User: The target is a spore coat protein from Alicyclobacillaceae.

Target sequence: MQSHMQQLSHKELGYMADSLTNESILIKECLTLAQQTQIPAVHQLGTELAERHMQHYTHLISVLEQHQQMAPTQPQ

Starting nanobody, numbered sequentially along the chain: DVQLVESGGGLVQPGGSLRLSCAYSGSGYTIFGVDWYRQAPGKERELVAGIVLGIPGIADSTNYADSVKGRFTISRDSAKNTVYLQMNSLKPEDTAVYYCNARAARGDERYDYWGQGTQVTVSS

The predicted pose of the binder on its target:
């Protein structure tokens, strides 16, 4: 159980790819908001939201890498 | 845990320059943002400059306090896990202890880490 991870399906890979695209769009939009605003509170919020979406993006990448590196070979 | 080590402080004359470094490390953590703060004796800690560390396809994003715009530059070297604050045209009012602050994550958890500080003294 804990020593084996299942390979991601084609459908799961597609969903993860769509999620990564959505996160990258949100990162860019939040950074644009932070850069363009003259209001300090809006700048702080835009920066915080961008960092949260970057956290999600990085987490999705790590899950994808973990399952690709562990899943292609049969359990021993 | 994340560890932050500031360096590069010192004594300098008005108009001089210094470069501060904030080296960050932490196995299993990702750093998304680093800010420089400063605190002079008897004053509250204030934000000086910040950088949001970009990911592939998204450039770093920087911001500055009005009092330092045009004189200070924040940057990073991702190969060295270090954020820099280049301080030019230094003034006596820039005298303070400078701290770096890093915003980190591990999975769903978010963390806020501070360095120990480095003294910058600008005097004639």
């Amino acid at each position: 159980m804990q020593s084996h991870m299942q390979q991601l399906s084609h459908k799961e890979l597609g969903y993860m790819a769509d999620s990564l695209t959505n996160e990258s769009i949100l990162i860019k939009e939040c950074l644009t908001l932070a850069q363009q605003t003259q209001i300090p509170a809006v700048h702080q919020l835009g920066t915080e939201l961008a960092e949260r979406h970057m956290q999600h993006y990085t987490h999705l990448i790590s899950v994808l890498e973990q399952h690709q590196q562990m899943a292609p070979t049969q359990p021993q | 845990d994340v560890q932050l080590v500031e360096s590069g402080g010192g004594l300098v004359q008005p108009g001089g320059s210094l470069r501060l470094s904030c080296a960050y490390s932490g196995s299993g953590y990702t750093i998304f943002g680093v800010d420089w703060y400063r605190q002079a004796p008897g004053k509250e800690r204030e934000l000086v400059a910040g950088i949001v560390l970009g990911i592939p396809g998204i450039a770093d994003s920087t911001n500055y306090a009005d009092s330092v715009k045009g004189r200070f530059t924040i940057s990073r070297d991702s190969a060295k896990n270090t954020v820099y604050l280049q301080m030019n045209s230094l003034k006596p009012e820039d005298t303070a202890v400078y701290y770096c602050n890093a915003r980190a994550a591990r999975g769903d958890e978010r963390y806020d880490y501070w360095g120990q500080g480095t003294q910058v003294t600008v005097s004639s």

Nothing here is measured; every structure and effect on binding is a model's prediction.

The first mutation is F to L at position 32 in the binder's CDR1, where F32 rests against target E51, M54, Q55 and T58. How would it change predicted engagement?

Expert: It strengthens predicted engagement, and this mutant becomes the working design. L32 keeps target E51, M54 and Q55 but gives up T58. A smaller, flexible hydrophobic side chain may fit this helical surface better than the ring.

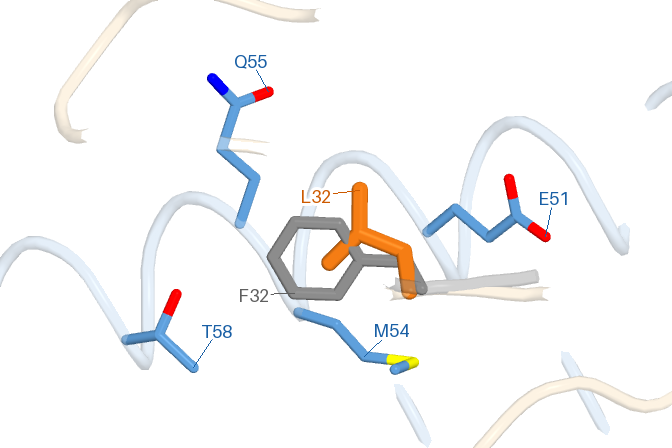
F to L at position 32 beside target E51, M54, Q55 and T58, with the old side chain gray, the new one orange and target residues blue. Dashes in these pictures mark polar contacts in a single prediction; the description keeps to bonds found in a majority of the models.

User: In CDR3, D108 makes a backbone hydrogen bond to target Q55. With D to R at position 108, is binding predicted to be more or less avid?

Expert: Less avid in the model, so D108 stays. The arginine only grazes target R52, and the bond to Q55 is gone. That loss, along with bringing two positive charges together, probably accounts for the decline.

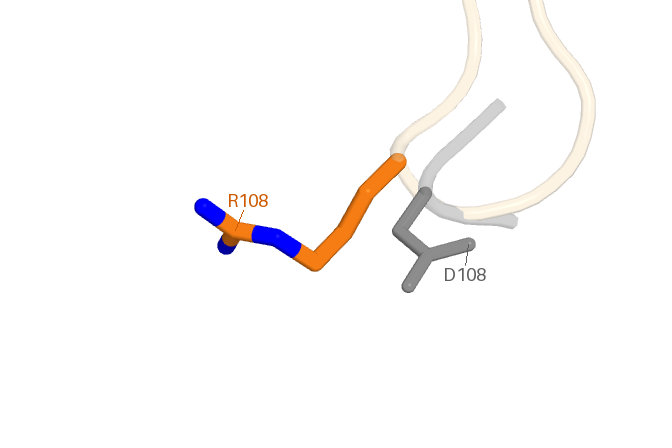
D to R at position 108, with the old binder laid onto the new pose and no target residue near enough to draw.

User: I55 in CDR2 leans on target Y57. Would I to P at position 55 strengthen the modelled grip?

Expert: No, predicted binding stays roughly where it was, and I55 is kept. Proline lies against target M54 instead, apparently trading one hydrophobic contact for another of similar worth.

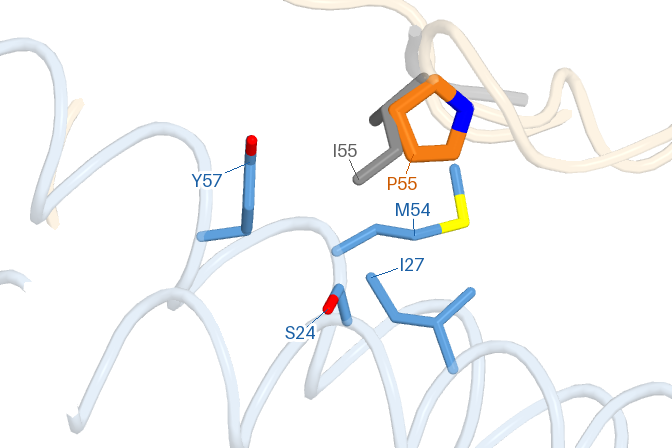
I to P at position 55, with target S24, I27, M54 and Y57.

User: Binder L32 touches target E51, M54 and Q55. What would L to N at position 32 do to engagement?

Expert: It greatly weakens predicted engagement, so L32 remains. N32 keeps only E51. Binder V52 gains target E51 and binder I55 gains M54, but A105, D108 and E109 in CDR3 all lose their contacts with Q55. Since both leucine and phenylalanine fare better, this spot beside M54 seems to need a hydrophobic side chain.

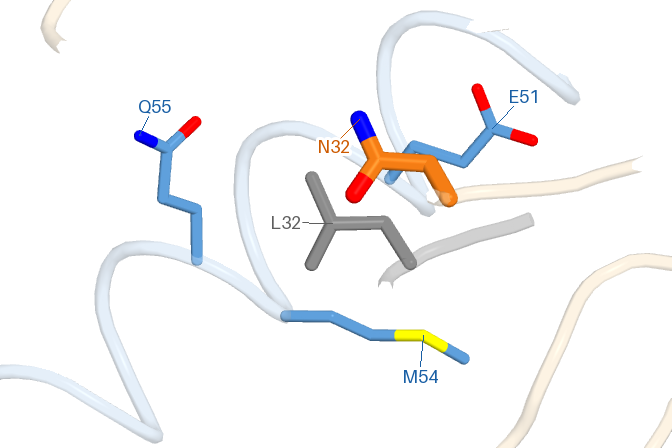
L to N at position 32, with target E51, M54 and Q55.

User: T30 in CDR1 just brushes target T58. Would the mutant with T to A at position 30 be expected to bind more or less avidly?

Expert: About equally avidly, by prediction, so T30 stays. Alanine settles against T58 without a clear benefit, which suggests that the binder threonine's hydroxyl contributes little in this design.

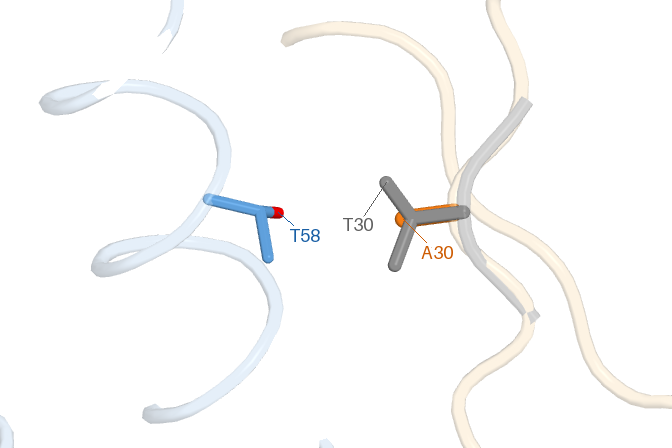
T to A at position 30, with target T58.

User: G33, also in CDR1, has only a faint contact with target E51. Would G to T at position 33 tighten the computed grip?

Expert: No, the predicted grip is far weaker, and G33 is retained. The model finds no reliable placement for this mutant, so its contacts are unknown. A branched side chain may crowd E51 or disturb a backbone shape that glycine permits.

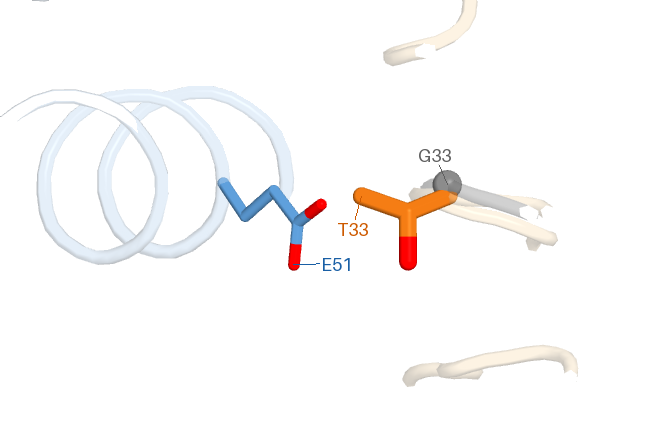
G to T at position 33 near target E51, with the mutant laid onto the earlier design's pose.

User: E109 in CDR3 forms a backbone hydrogen bond with target Q55. How would E to D at position 109 affect engagement?

Expert: It leaves predicted engagement essentially unchanged, and E109 stays. Aspartate makes the same bond and carries the same charge. Side-chain length probably matters little because the contact runs through the backbone.

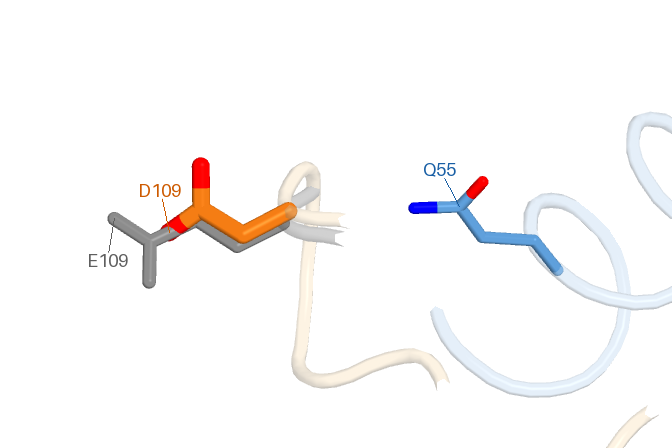
E to D at position 109, with target Q55.

User: Binder G107 also has a backbone hydrogen bond to target Q55. Does G to T at position 107 make modelled binding more or less avid?

Expert: Less avid, the model predicts, so G107 is kept. Threonine preserves that bond and adds contact with target H59, but neighboring binder D108 loses its own bond to Q55. Glycine may let the loop turn so that several backbone groups face Q55 together.

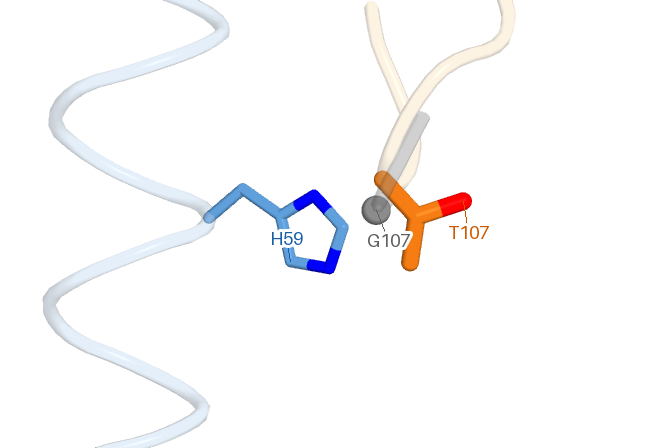
G to T at position 107, with target H59.

User: A59 in CDR2 lightly touches target L31. Would A to W at position 59 give a firmer predicted hold?

Expert: No, the computed hold is much weaker, and A59 remains. No dependable bound arrangement emerges. Although tryptophan is chemically suited to a leucine neighbor, it may simply be too large for the space.

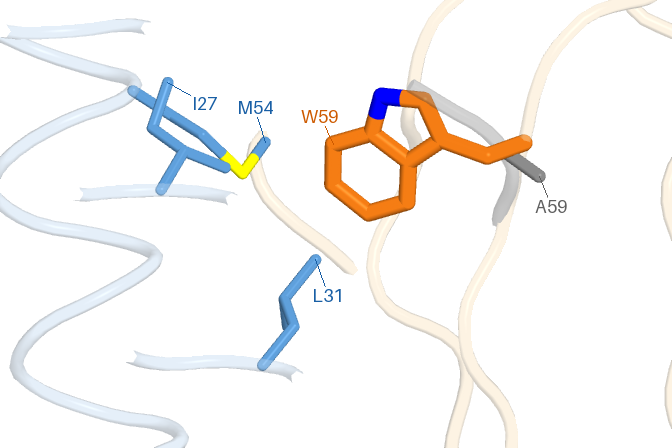
A to W at position 59 near target I27, L31 and M54, with the mutant laid onto the earlier design's pose.

User: A105 in CDR3 sits against target Q55. How would engagement respond to A to F at position 105?

Expert: It is predicted to weaken, so A105 stays. The ring reaches target E51, R52 and Q55, binder D108 gains a backbone hydrogen bond to R52, and binder R110 no longer sits close to R52's like charge. However, D108 and E109 both lose their backbone bonds to Q55. The added bulk seems to displace the loop from bonds worth more than the new contacts.

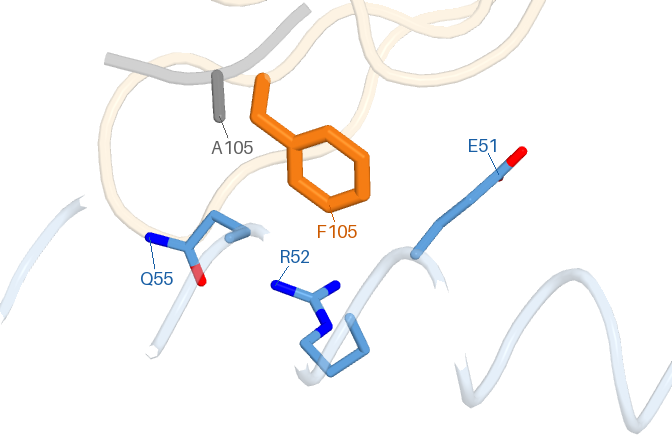
A to F at position 105, with target E51, R52 and Q55.

User: G54 in CDR2 has no consistent contact with the target. With G to A at position 54, is the mutant expected to bind more or less avidly?

Expert: More avidly, by prediction, and A54 joins L32 in the working design. Alanine lightly touches target L31 and M54. Binder I55 gains contact with target S24 and binder S61 settles against Q35, while L32 lets go of Q55. The methyl group may fill a small hydrophobic gap or steady CDR2 so that its neighbors fit better.

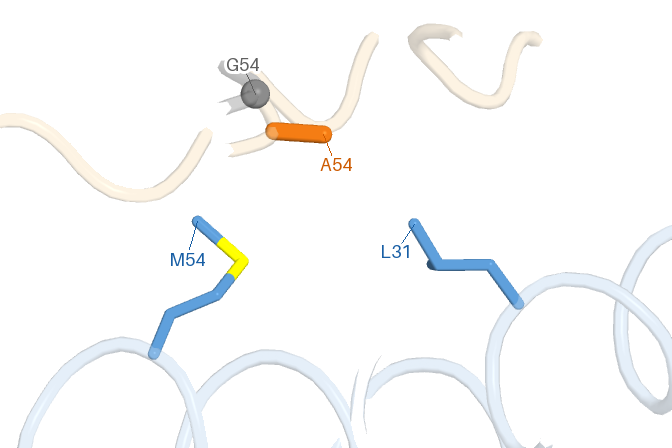
G to A at binder position 54, with target L31 and M54.

User: In this working design, R110 in CDR3 forms a salt bridge with target E51, and both touches and hydrogen bonds to Q55. Would R to A at position 110 strengthen the modelled grip?

Expert: No, it sharply weakens the predicted grip, so R110 is kept. The mutant cannot be placed on the target with confidence. Alanine has neither the reach nor the polar groups to engage E51 and Q55, which probably leaves CDR3 poorly anchored.

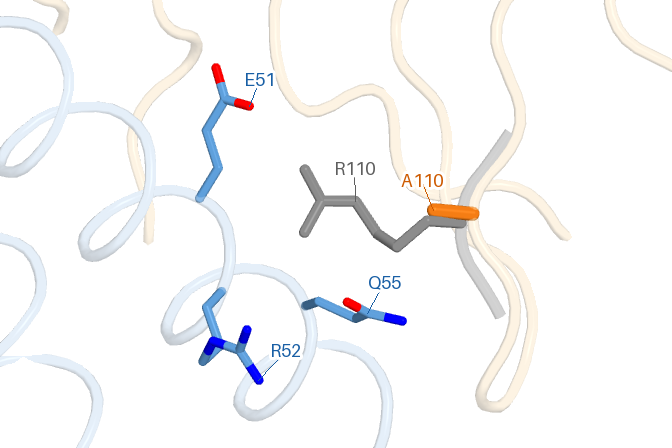
R to A at position 110 near target E51, R52 and Q55, with the mutant laid onto the earlier design's pose.

User: With A54 beside it, binder I55 contacts target S24, I27 and Y57. How would I to P at position 55 alter engagement in this setting?

Expert: Predicted engagement is again about the same, and I55 stays. Proline keeps only I27, and binder S61 loses its close fit against target Q35. Binder R110 trades its salt bridge with E51 for a hydrogen bond to that residue's backbone. The contacts do not explain why these losses cost so little.

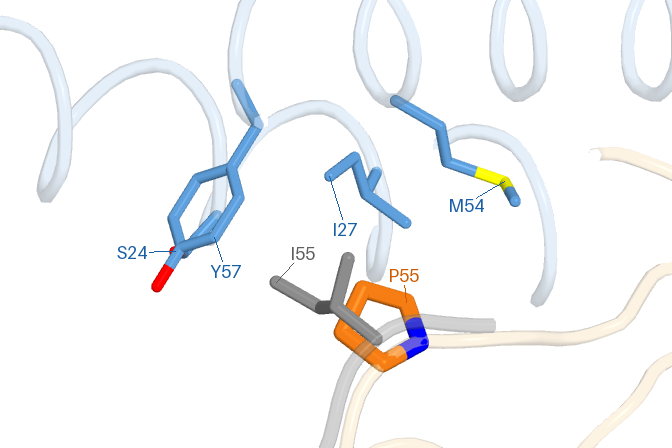
I to P at position 55, with target S24, I27, M54 and Y57.

User: L53 in CDR2 only skims target M54. Would L to D at position 53 make computed binding more or less avid?

Expert: Far less avid in the prediction, so L53 remains. The model gives no trustworthy complex. So slight a contact hardly explains the drop, but leucine may support the loop's own shape, or a charge may be costly in hydrophobic surroundings.

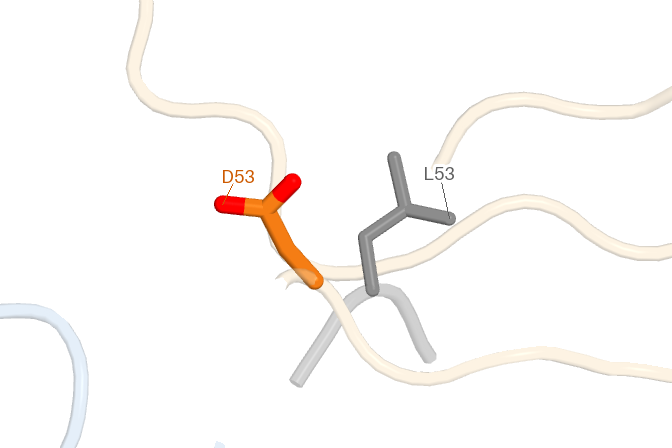
L to D at position 53, with no target residue near enough to draw.

User: Binder T30 now rests against target T58. Would T to V at position 30 improve the expected grip?

Expert: No, the predicted grip is far weaker, with no reliable binding position, and T30 stays. Valine is about the size of threonine, and alanine, which also lacks the hydroxyl, is tolerated in the earlier design. The contacts offer no explanation, and the two mutants also differ at binder position 54.

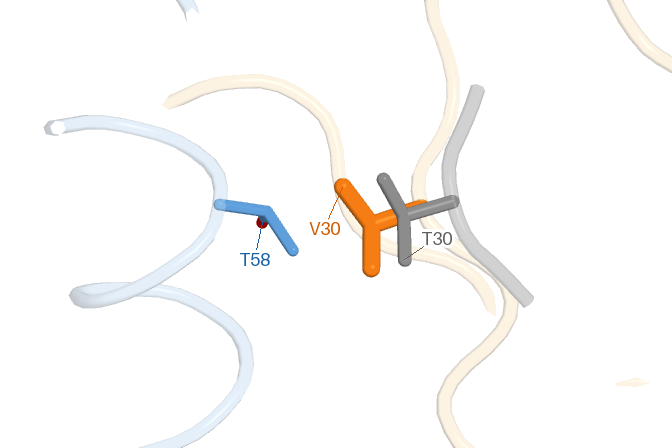
T to V at position 30 near target T58, with the mutant laid onto the earlier design's pose.

User: Binder R110 has its salt bridge to target E51, plus its hydrogen bond and close contact with Q55. How would R to Y at position 110 change engagement?

Expert: It greatly weakens modelled engagement, so R110 is retained. Tyrosine hydrogen bonds to E51 and lies against target R52 and Q55, but the salt bridge and the hydrogen bond to Q55 disappear, as does binder G107's backbone bond to Q55. Together with the alanine mutant, this suggests that arginine suits the site by bonding to E51 and Q55 at once. The salt bridge alone may not be decisive, since the later proline mutant loses it at little cost.

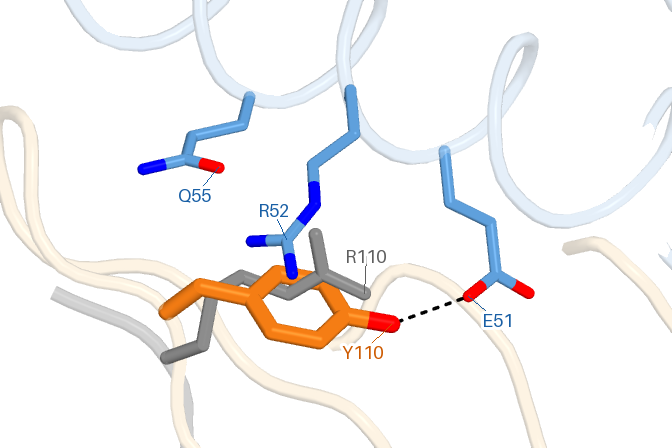
R to Y at position 110, with target E51, R52 and Q55.

User: Which design comes out best overall?

Expert: The one carrying F to L at position 32 and G to A at position 54. It is predicted to bind far better than the starting nanobody, with moderate confidence in the modelled interface.

Final sequence: DVQLVESGGGLVQPGGSLRLSCAYSGSGYTILGVDWYRQAPGKERELVAGIVLAIPGIADSTNYADSVKGRFTISRDSAKNTVYLQMNSLKPEDTAVYYCNARAARGDERYDYWGQGTQVTVSS

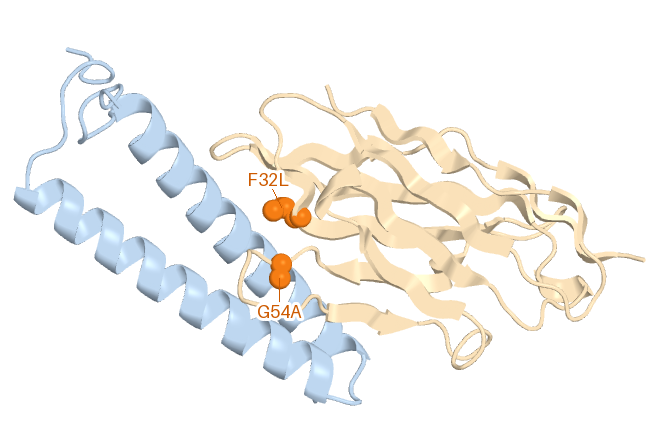
The final complex, with the target pale blue, the binder pale orange and the side chains that differ from the start as orange spheres.

User: What does this target want from a binder?

Expert: The predictions favor polar partners for target E51 and Q55. Binder R103 and R110 form salt bridges with E51, while R110 and the backbone at G107, D108 and E109 hydrogen bond to Q55. Small residues at 105 and 107 appear to preserve that arrangement.

They also favor moderately sized hydrophobic side chains over target I27, L31, M54 and Y57, supplied by binder L32, V52, I55 and I58, with a small alanine at 54. Framework S61 and T62 hydrogen bond to target Q35, and N63 touches H43, although no mutant changes these three, or binder V52, I58 or R103. Proline at 55 and aspartate at 109 are tolerated.

The predictions argue against asparagine at binder position 32, aspartate at 53, valine at 30, arginine at 108, replacing R110, and added bulk at 33, 59, 105 or 107. Extra contact is disfavored when it costs CDR3 its backbone hydrogen bonds to target Q55.